An arginine on a target loop, held between glutamates from the antibody, is the most distinctive residue of this site. The target is a DUF4326 domain-containing protein from Actinomycetes, and the binder is an antibody Fv. Nothing here is measured: every structure and outcome is a computed prediction.

Target sequence: MMAKRIQMSRQHPWRADNPDAVRVDRNTKWGNPFRVGVNAFNRANAVDQFREMVMRPGRSFGGFREQVRTDLAGRDLACWCPLDQPRHADVLLEIANS

Starting Fv: VH: EVQLQESGAELMKPGASVKISCKATGYLFRVGFIEWIKQRPGHSLEWIGEIIQFNDEIYYNEKVKGKVTFTADASSNTAYMQLSSLTSEDSAVYYCARGLGTIAYWGQGTTLTVSS VL: DIELTQSPATLSVTPGDSVSLSCRASQSIGNYLHWYQQKSHESPRLLIKYTNKLLSGIPSRFSGSGSGTDFTLSINSVETEDFGVYFCQQIKHDDPTFGGGTKLDIK

A model of the two together, with the target as the first chain:
């Protein structure tokens, strides 16, 4: 099965339903450092900035991309935001499984 | 708004070491995404390297290996560049910049003069 | 390392003239080419990223074109505030490198 995003919830047992999922929210090393109202003007912009940062060609962030592949390949990725909206987790899935 | 504030001008003697600071304001503390650029008078810009505190990566231009050391202090949102064994060739303006694959935010520059 | 060769080294013009500045890469860099303006005693300012994407707040008289190894920054109707030095930068291969610059001077 292809790796996917999981929406975290305090009201539902998302962890029990997805025991192998890895958290990638802001409280983890995988979090998006671009925050709306601070250094991004909306959610799409925050995701675009994350993509530009971690997907840049050359050796910059090469270690990060390798760690993503090593640790996240084949894993479902959990974050808080609704599944129908863009998320930095989509960028992480792209790196991990390509 | 992102702002990068560098430390003041330095006048140094050959053989000394100097540490230039770059304090980031206007965004949440993630300073560890800083590039450093050198510009000698009348010359182009030269990329020195970058520190990516986000994931503990540091990259140096091969030509400055052994001369330059990058550090950062997340609690103060400040990145540092130390230059060692100074010579007149190190006299330049040193910029810090925030890297995104495009260098869009620059510090004001720190002028370093190395003279006997 | 990728060399970026800018020409001409100096360009003297009268306000109102239209100009083109050249940047040539020693090997293909796709569209990974940025343009900066640096005025006397100031930090560089990013004008255009990825060959032709104008940054917000930069006047529309600036434009960029090219691909691969040959790139152009165009200024349609130069204004007095445009005088300074222009640098190209590549970020495709190895470490980022900058061209030698083109100085845009008043005639």
């Amino acid at each position: 099965m292809m790796a996917k995003r999981i929406q975290m919830s305090r009201q539902h047992p998302w962890r029990a339903d997805n025991p192998d999922a890895v958290r990638v929210d802001r409280n983890t090393k995988w979090g998006n450092p671009f925050r709306v109202g601070v250094n991004a003007f909306n959610r799409a912009n925050a995701v675009d900035q994350f993509r530009e940062m971690v997907m840049r060609p050359g050796r910059s962030f090469g270690g990060f991309r390798e760690q993503v592949r090593t640790d996240l390949a084949g894993r479902d990725l959990a974050c808080w935001c609704p599944l129908d909206q863009p998320r930095h987790a989509d960028v992480l899935l792209e790196i991990a499984n390509s | 708004e992102v702002q990068l504030q560098e430390s003041g001008a330095e006048l140094m003697k050959p053989g000394a070491s100097v540490k230039i600071s770059c304090k980031a304001t206007g965004y949440l503390f993630r300073v560890g995404f800083i590039e450093w650029i050198k510009q000698r008078p009348g010359h182009s810009l030269e990329w020195i390297g970058e520190i990516i505190q986000f994931n503990d990566e540091i990259y140096y231009n091969e030509k400055v290996k052994g001369k330059v050391t990058f550090t950062a202090d997340a609690s103060s949102n400040t990145a540092y560049m130390q230059l060692s064994s100074l010579t007149s060739e190190d006299s330049a303006v040193y910029y810090c910049a925030r890297g995104l694959g495009t260098i869009a935010y620059w510090g004001q520059g720190t002028t370093l003069t190395v003279s006997s | 390392d990728i060399e970026l060769t800018q020409s001409p080294a100096t360009l003297s013009v009268t306000p109102g003239d239209s100009v083109s500045l050249s940047c040539r890469a020693s090997q293909s860099i796709g569209n990974y080419l940025h343009w900066y303006q640096q005025k006397s005693h100031e930090s560089p300012r990013l004008l255009i990223k990825y060959t032709n994407k104008l940054l917000s707040g930069i006047p529309s008289r600036f434009s960029g074109s090219g691909s691969g190894t040959d790139f152009t920054l165009s200024i349609n109707s130069v204004e007095t505030e445009d005088f300074g030095v222009y640098f190209c930068q590549q970020i495709k291969h190895d470490d980022p490198t900058f061209g030698g610059g083109t100085k845009l001077d008043i005639k």

Binder residues are marked HC (heavy chain) or LC (light chain), and unmarked residues are the target's. Numbering is sequential along each chain rather than by an antibody scheme.

The arginine is R56, and its salt-bridge partners are HC E35 and HC E50. Nearby, R59 pairs with LC D95 and lies against HC Y59, while P33, F34, M53, F61 and F64 offer hydrophobic surface. Each step edits the best design so far, called the incumbent, and is judged against it.

Step 1 is HC G26S/L28S. Carrying these edits, the modelled complex appears about as stable as the incumbent. Both positions lie in CDR-H1, at the rim of the interface. HC S26 grazes V38 as the glycine does, and HC S28 gives up only a faint touch on R35. Neither edit is kept.

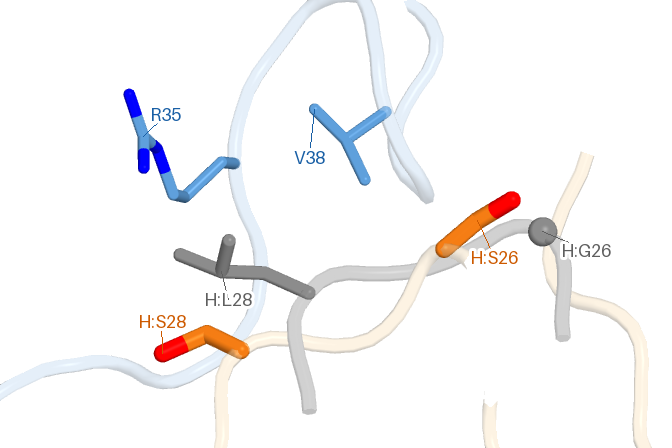
HC G26S/L28S beside R35 and V38, with old side chains gray, new ones orange and target residues blue. Only one of the repeated predictions is pictured each time, with dashes for its possible hydrogen bonds; some don't hold up in repeat predictions, and the text doesn't count them.

In step 2, the HC Y59Q/G101R variant is predicted to bind less strongly. In the incumbent, HC Y59 of CDR-H2 rests on R59 and hydrogen-bonds to its backbone, while HC G101 of CDR-H3 skims R56. The variant cannot be placed reliably. Losing the ring or bringing a positive charge near R56 could each be responsible.

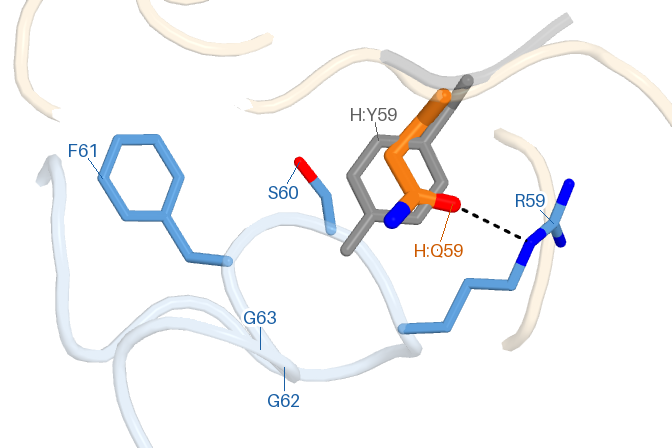
HC Y59Q with the target stretch from R59 to G63.

Think of step 3, HC E35Y/LC Y32M, as roughly neutral for predicted binding. HC Y35 trades a salt bridge with R56 for a hydrogen bond, and LC M32 in CDR-L1 covers P57 as the tyrosine does. New packing elsewhere, including HC F33 on R56, may offset the losses. The incumbent stays.

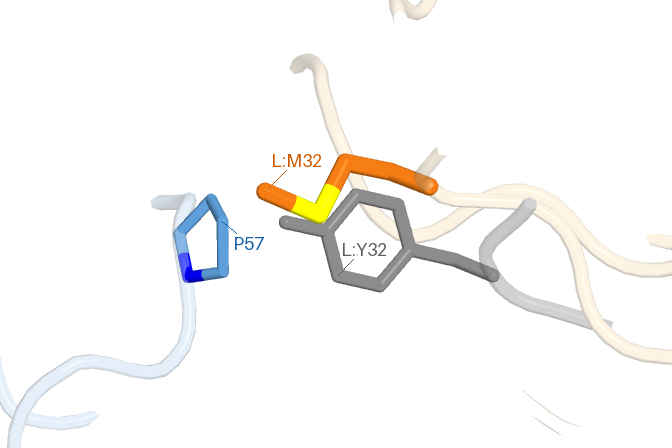
LC Y32M next to P57.

Step 4 brings HC F54Y, which, as a variant of the incumbent, is a stronger predicted binder. This CDR-H2 ring keeps P33 and F64, adds M53 and F61, and now hydrogen-bonds to the backbone of K29 and G31. The added hydroxyl plausibly finds polar partners at the edge of a hydrophobic patch. HC F54Y is carried forward.

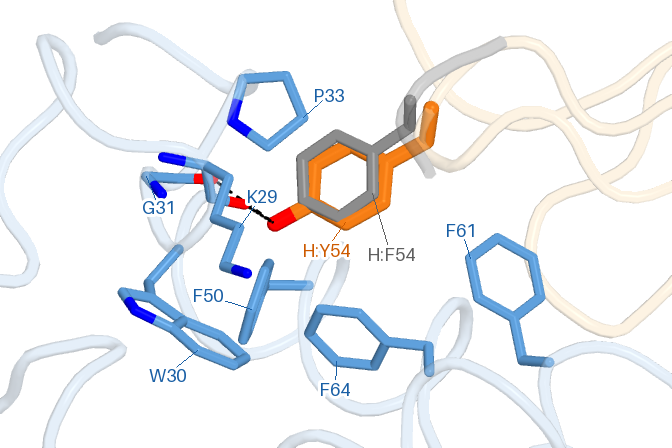
HC F54Y among K29, G31, P33, F61 and F64.

Step 5 is LC K92Y, and with it the computed complex appears less stable than the incumbent. Lysine and tyrosine alike only brush P57 and G58 from CDR-L3, so the contacts do not explain the decline. The lysine stays.

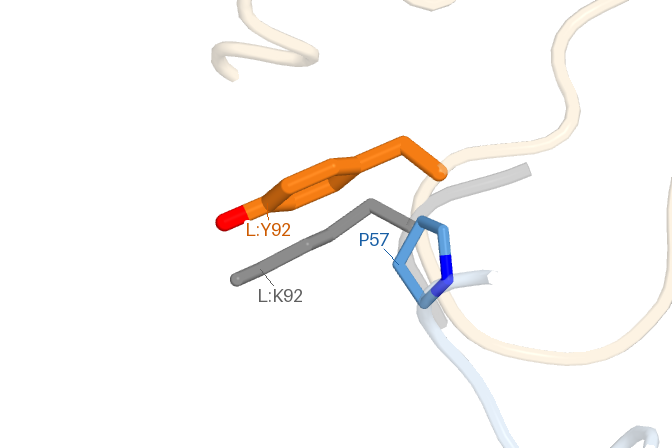
LC K92Y near P57.

In step 6, the HC G32F/E57K variant is expected to bind about as strongly as the incumbent. HC F32 reaches P33, F34 and N39, where glycine has no lasting contact. In CDR-H2, HC K57 gives up the glutamate's hydrogen bonds to the backbone of G63 and F64. A gain may be cancelling a loss, and neither edit is kept.

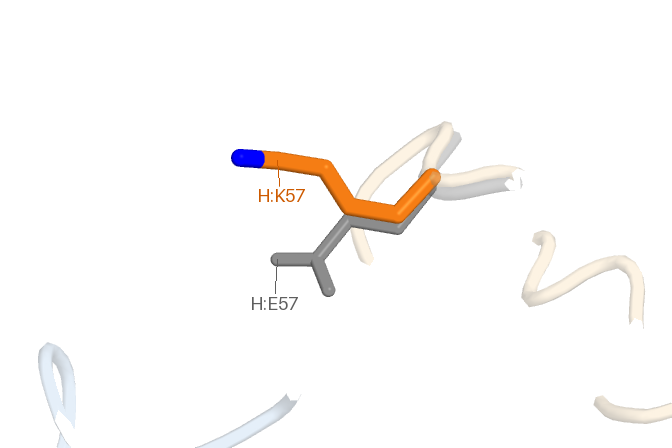
HC E57K, with the old binder laid onto the new pose and no target residue close enough to draw.

Think of step 7, LC Y32F, as a neutral edit for predicted binding. Either ring sits against P57, which suggests that the hydroxyl adds little. Methionine makes the same contact in step 3, so nonpolar surface may be enough here. The incumbent is unchanged.

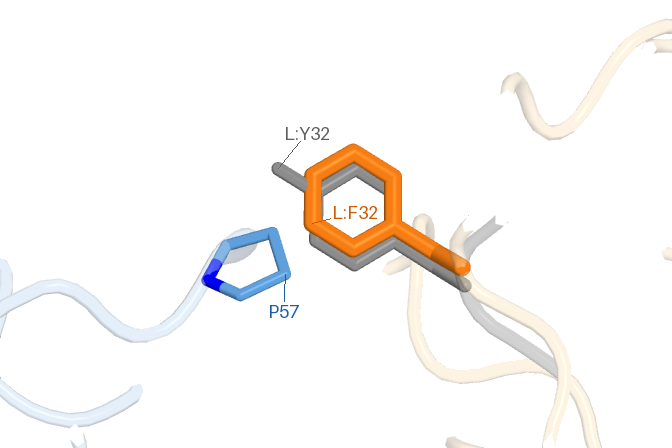
LC Y32F next to P57.

Step 8, HC Y59D/LC K92F, yields a far weaker predicted binder, with no dependable pose to inspect. Aspartate might look like a partner for R59, but it removes the ring that lies along that arginine. LC K92, though hardly in contact, is also costly to replace in step 5, so either edit may contribute.

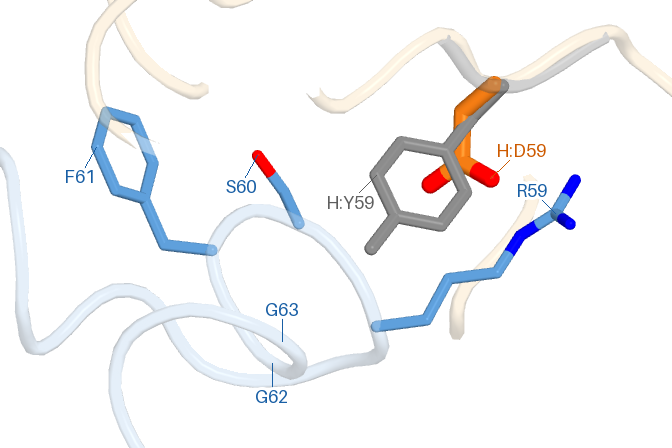
HC Y59D laid onto the earlier design's pose, beside R59 through G63.

Step 9 is HC N55Y/L100V. Carrying this pair, the modelled complex appears far more stable than the incumbent. Where asparagine only skims G63 and F64, HC Y55 in CDR-H2 settles against M53, F61 and F64. HC V100 in CDR-H3 keeps the leucine's contact with F34 and adds M53. HC E57 gains hydrogen bonds to the backbone of F61 and G62, although HC Y54 loses those to K29 and G31. Better filling of the hydrophobic patch is a likely reason, but the credit cannot be divided. Both edits are carried forward.

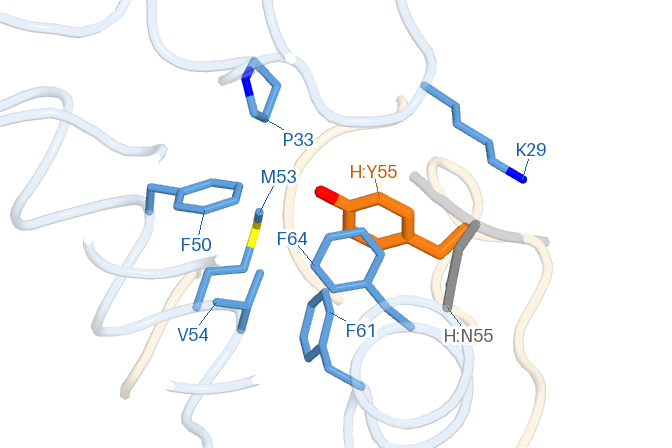
HC N55Y among P33, F50, M53, V54, F61 and F64.

In step 10, the HC L28S/E57K variant is predicted to bind far less strongly. HC L28 by now rests on V38 and N39, which serine hardly reaches. HC K57 abandons the backbone hydrogen bonds from F61 to F64 and merely brushes S60. Lysine cannot accept hydrogen bonds from backbone amides as glutamate can. Both edits appear earlier in neutral pairs, but there is probably more to lose now, and no HC F32 to compensate.

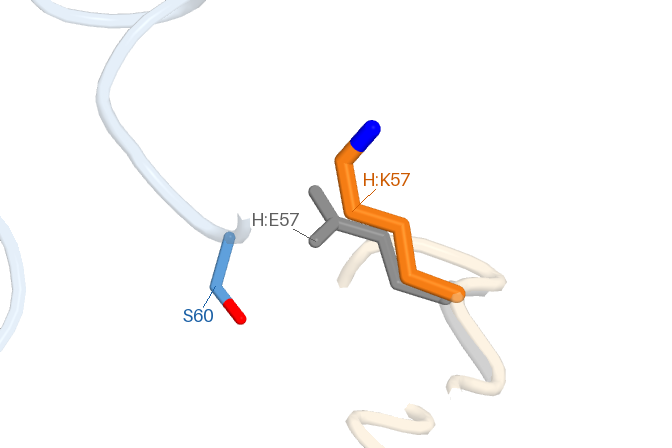
HC E57K near S60, with the old binder laid onto the new pose.

Think of step 11, HC Y59G, as a large downgrade to predicted binding. The incumbent's tyrosine lies against R59 and hydrogen-bonds to the backbone of R59 and G63. Glycine has no side chain for either job, and the variant's pose is uncertain. This lone edit shows that the position matters in its own right.

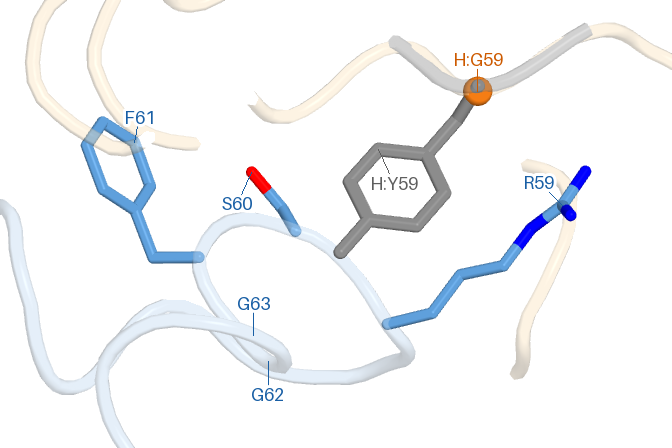
HC Y59G laid onto the earlier design's pose, beside R59 through G63.

Step 12, HC Y59V, makes a far weaker predicted binder than the incumbent. Valine scarcely reaches R59 and lacks the tyrosine's hydrogen bonds, and HC E57 also lets go of F61 and G62. A small hydrophobic side chain seems no substitute.

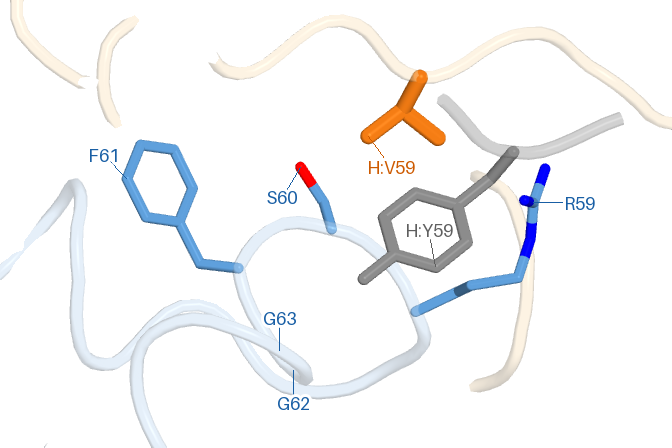
HC Y59V with R59 through G63.

Step 13 is HC V100M, and with it the computed complex appears far less stable. Methionine keeps F34 but loses the valine's contact with M53, while HC V31 slips off F34 and HC F33 off R56. The original leucine also lacks that M53 contact, so a short, branched side chain may fit best.

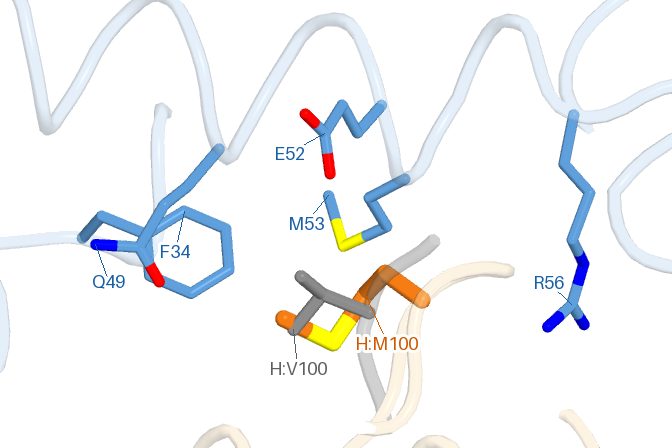
HC V100M among F34, Q49, E52, M53 and R56.

In step 14, the HC Y59W/G101Y variant is expected to bind far less strongly, and its placement is too uncertain to read. Tryptophan is aromatic but lacks the tyrosine's shape and hydroxyl. HC G101, whose backbone hydrogen-bonds to R56 in the incumbent, may have no room for a ring. Either edit could account for the loss.

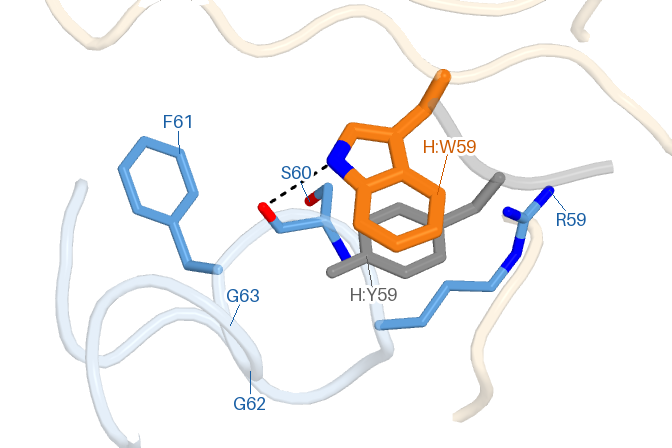
HC Y59W with R59 through G63.

Think of step 15, HC Y59A, as a steep downgrade to modelled binding. Alanine retains only a faint touch on R59, without the tyrosine's hydrogen bonds, and HC E57 again releases F61 and G62. The tyrosine may help hold the target loop where the glutamate can engage it.

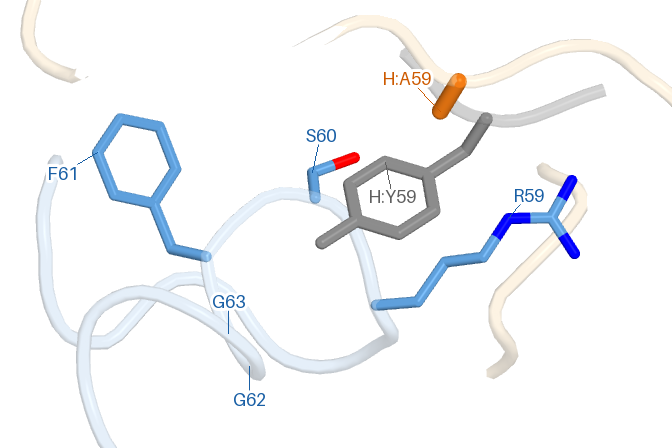
HC Y59A with R59 through G63.

Step 16 is HC G32Y/Y55F, a far weaker predicted binder than the incumbent. HC F55 still meets M53, F61 and F64, and HC Y32 leans on F34 where glycine grazes M53 and F61. However, HC E57 loses its hold on F61 and G62. Added bulk or the missing hydroxyl may shift the fit, and neither edit is kept.

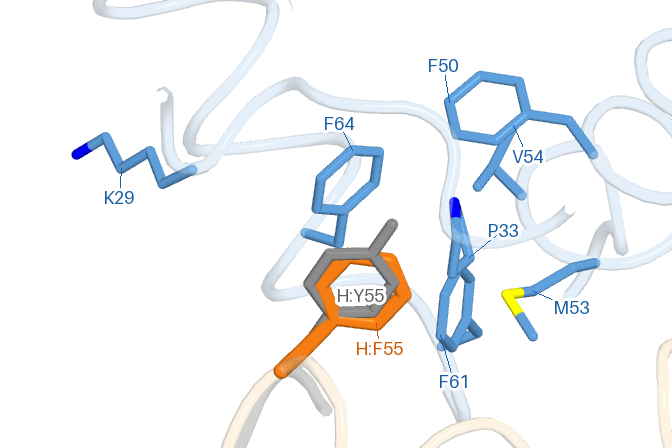
HC Y55F among P33, F50, M53, V54, F61 and F64.

The best design overall comes from step 9. It carries HC F54Y/N55Y/L100V, has a confidently modelled interface, and is predicted to bind far better than the starting Fv.

Final Fv: VH: EVQLQESGAELMKPGASVKISCKATGYLFRVGFIEWIKQRPGHSLEWIGEIIQYYDEIYYNEKVKGKVTFTADASSNTAYMQLSSLTSEDSAVYYCARGVGTIAYWGQGTTLTVSS VL: DIELTQSPATLSVTPGDSVSLSCRASQSIGNYLHWYQQKSHESPRLLIKYTNKLLSGIPSRFSGSGSGTDFTLSINSVETEDFGVYFCQQIKHDDPTFGGGTKLDIK

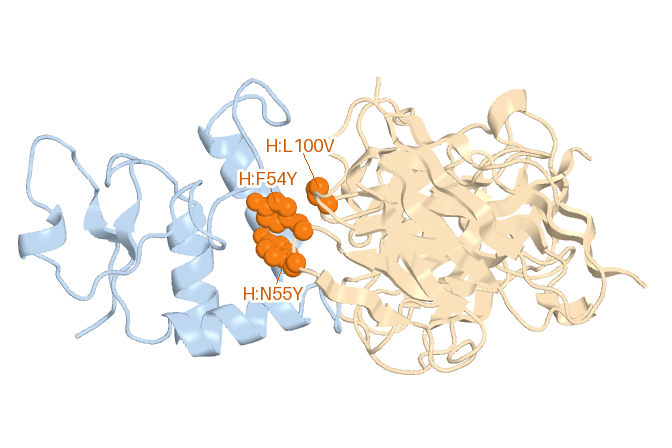
The whole final complex, with the target pale blue, the binder pale orange and side chains that differ from the start as orange spheres.

Against this target, the predictions favor a binder that covers the hydrophobic patch while gripping the backbone from R59 to F64. For the patch, they prefer tyrosine at HC 54, plus tyrosine at HC 55 together with a compact valine at HC 100. For the backbone, they favor a hydrogen-bond-accepting glutamate at HC 57 and tyrosine at HC 59, where every variant with a replacement fares worse. The best model also keeps acidic partners for the arginines: HC E35 and HC E50 for R56, and LC D95 for R59. LC 32 is more forgiving, provided it covers P57.

The predictions argue against shrinking HC Y59, putting methionine at HC 100, or making LC K92 aromatic. On the less direct evidence of paired edits, they also discourage lysine at HC 57 in the final interface and large side chains at HC 101.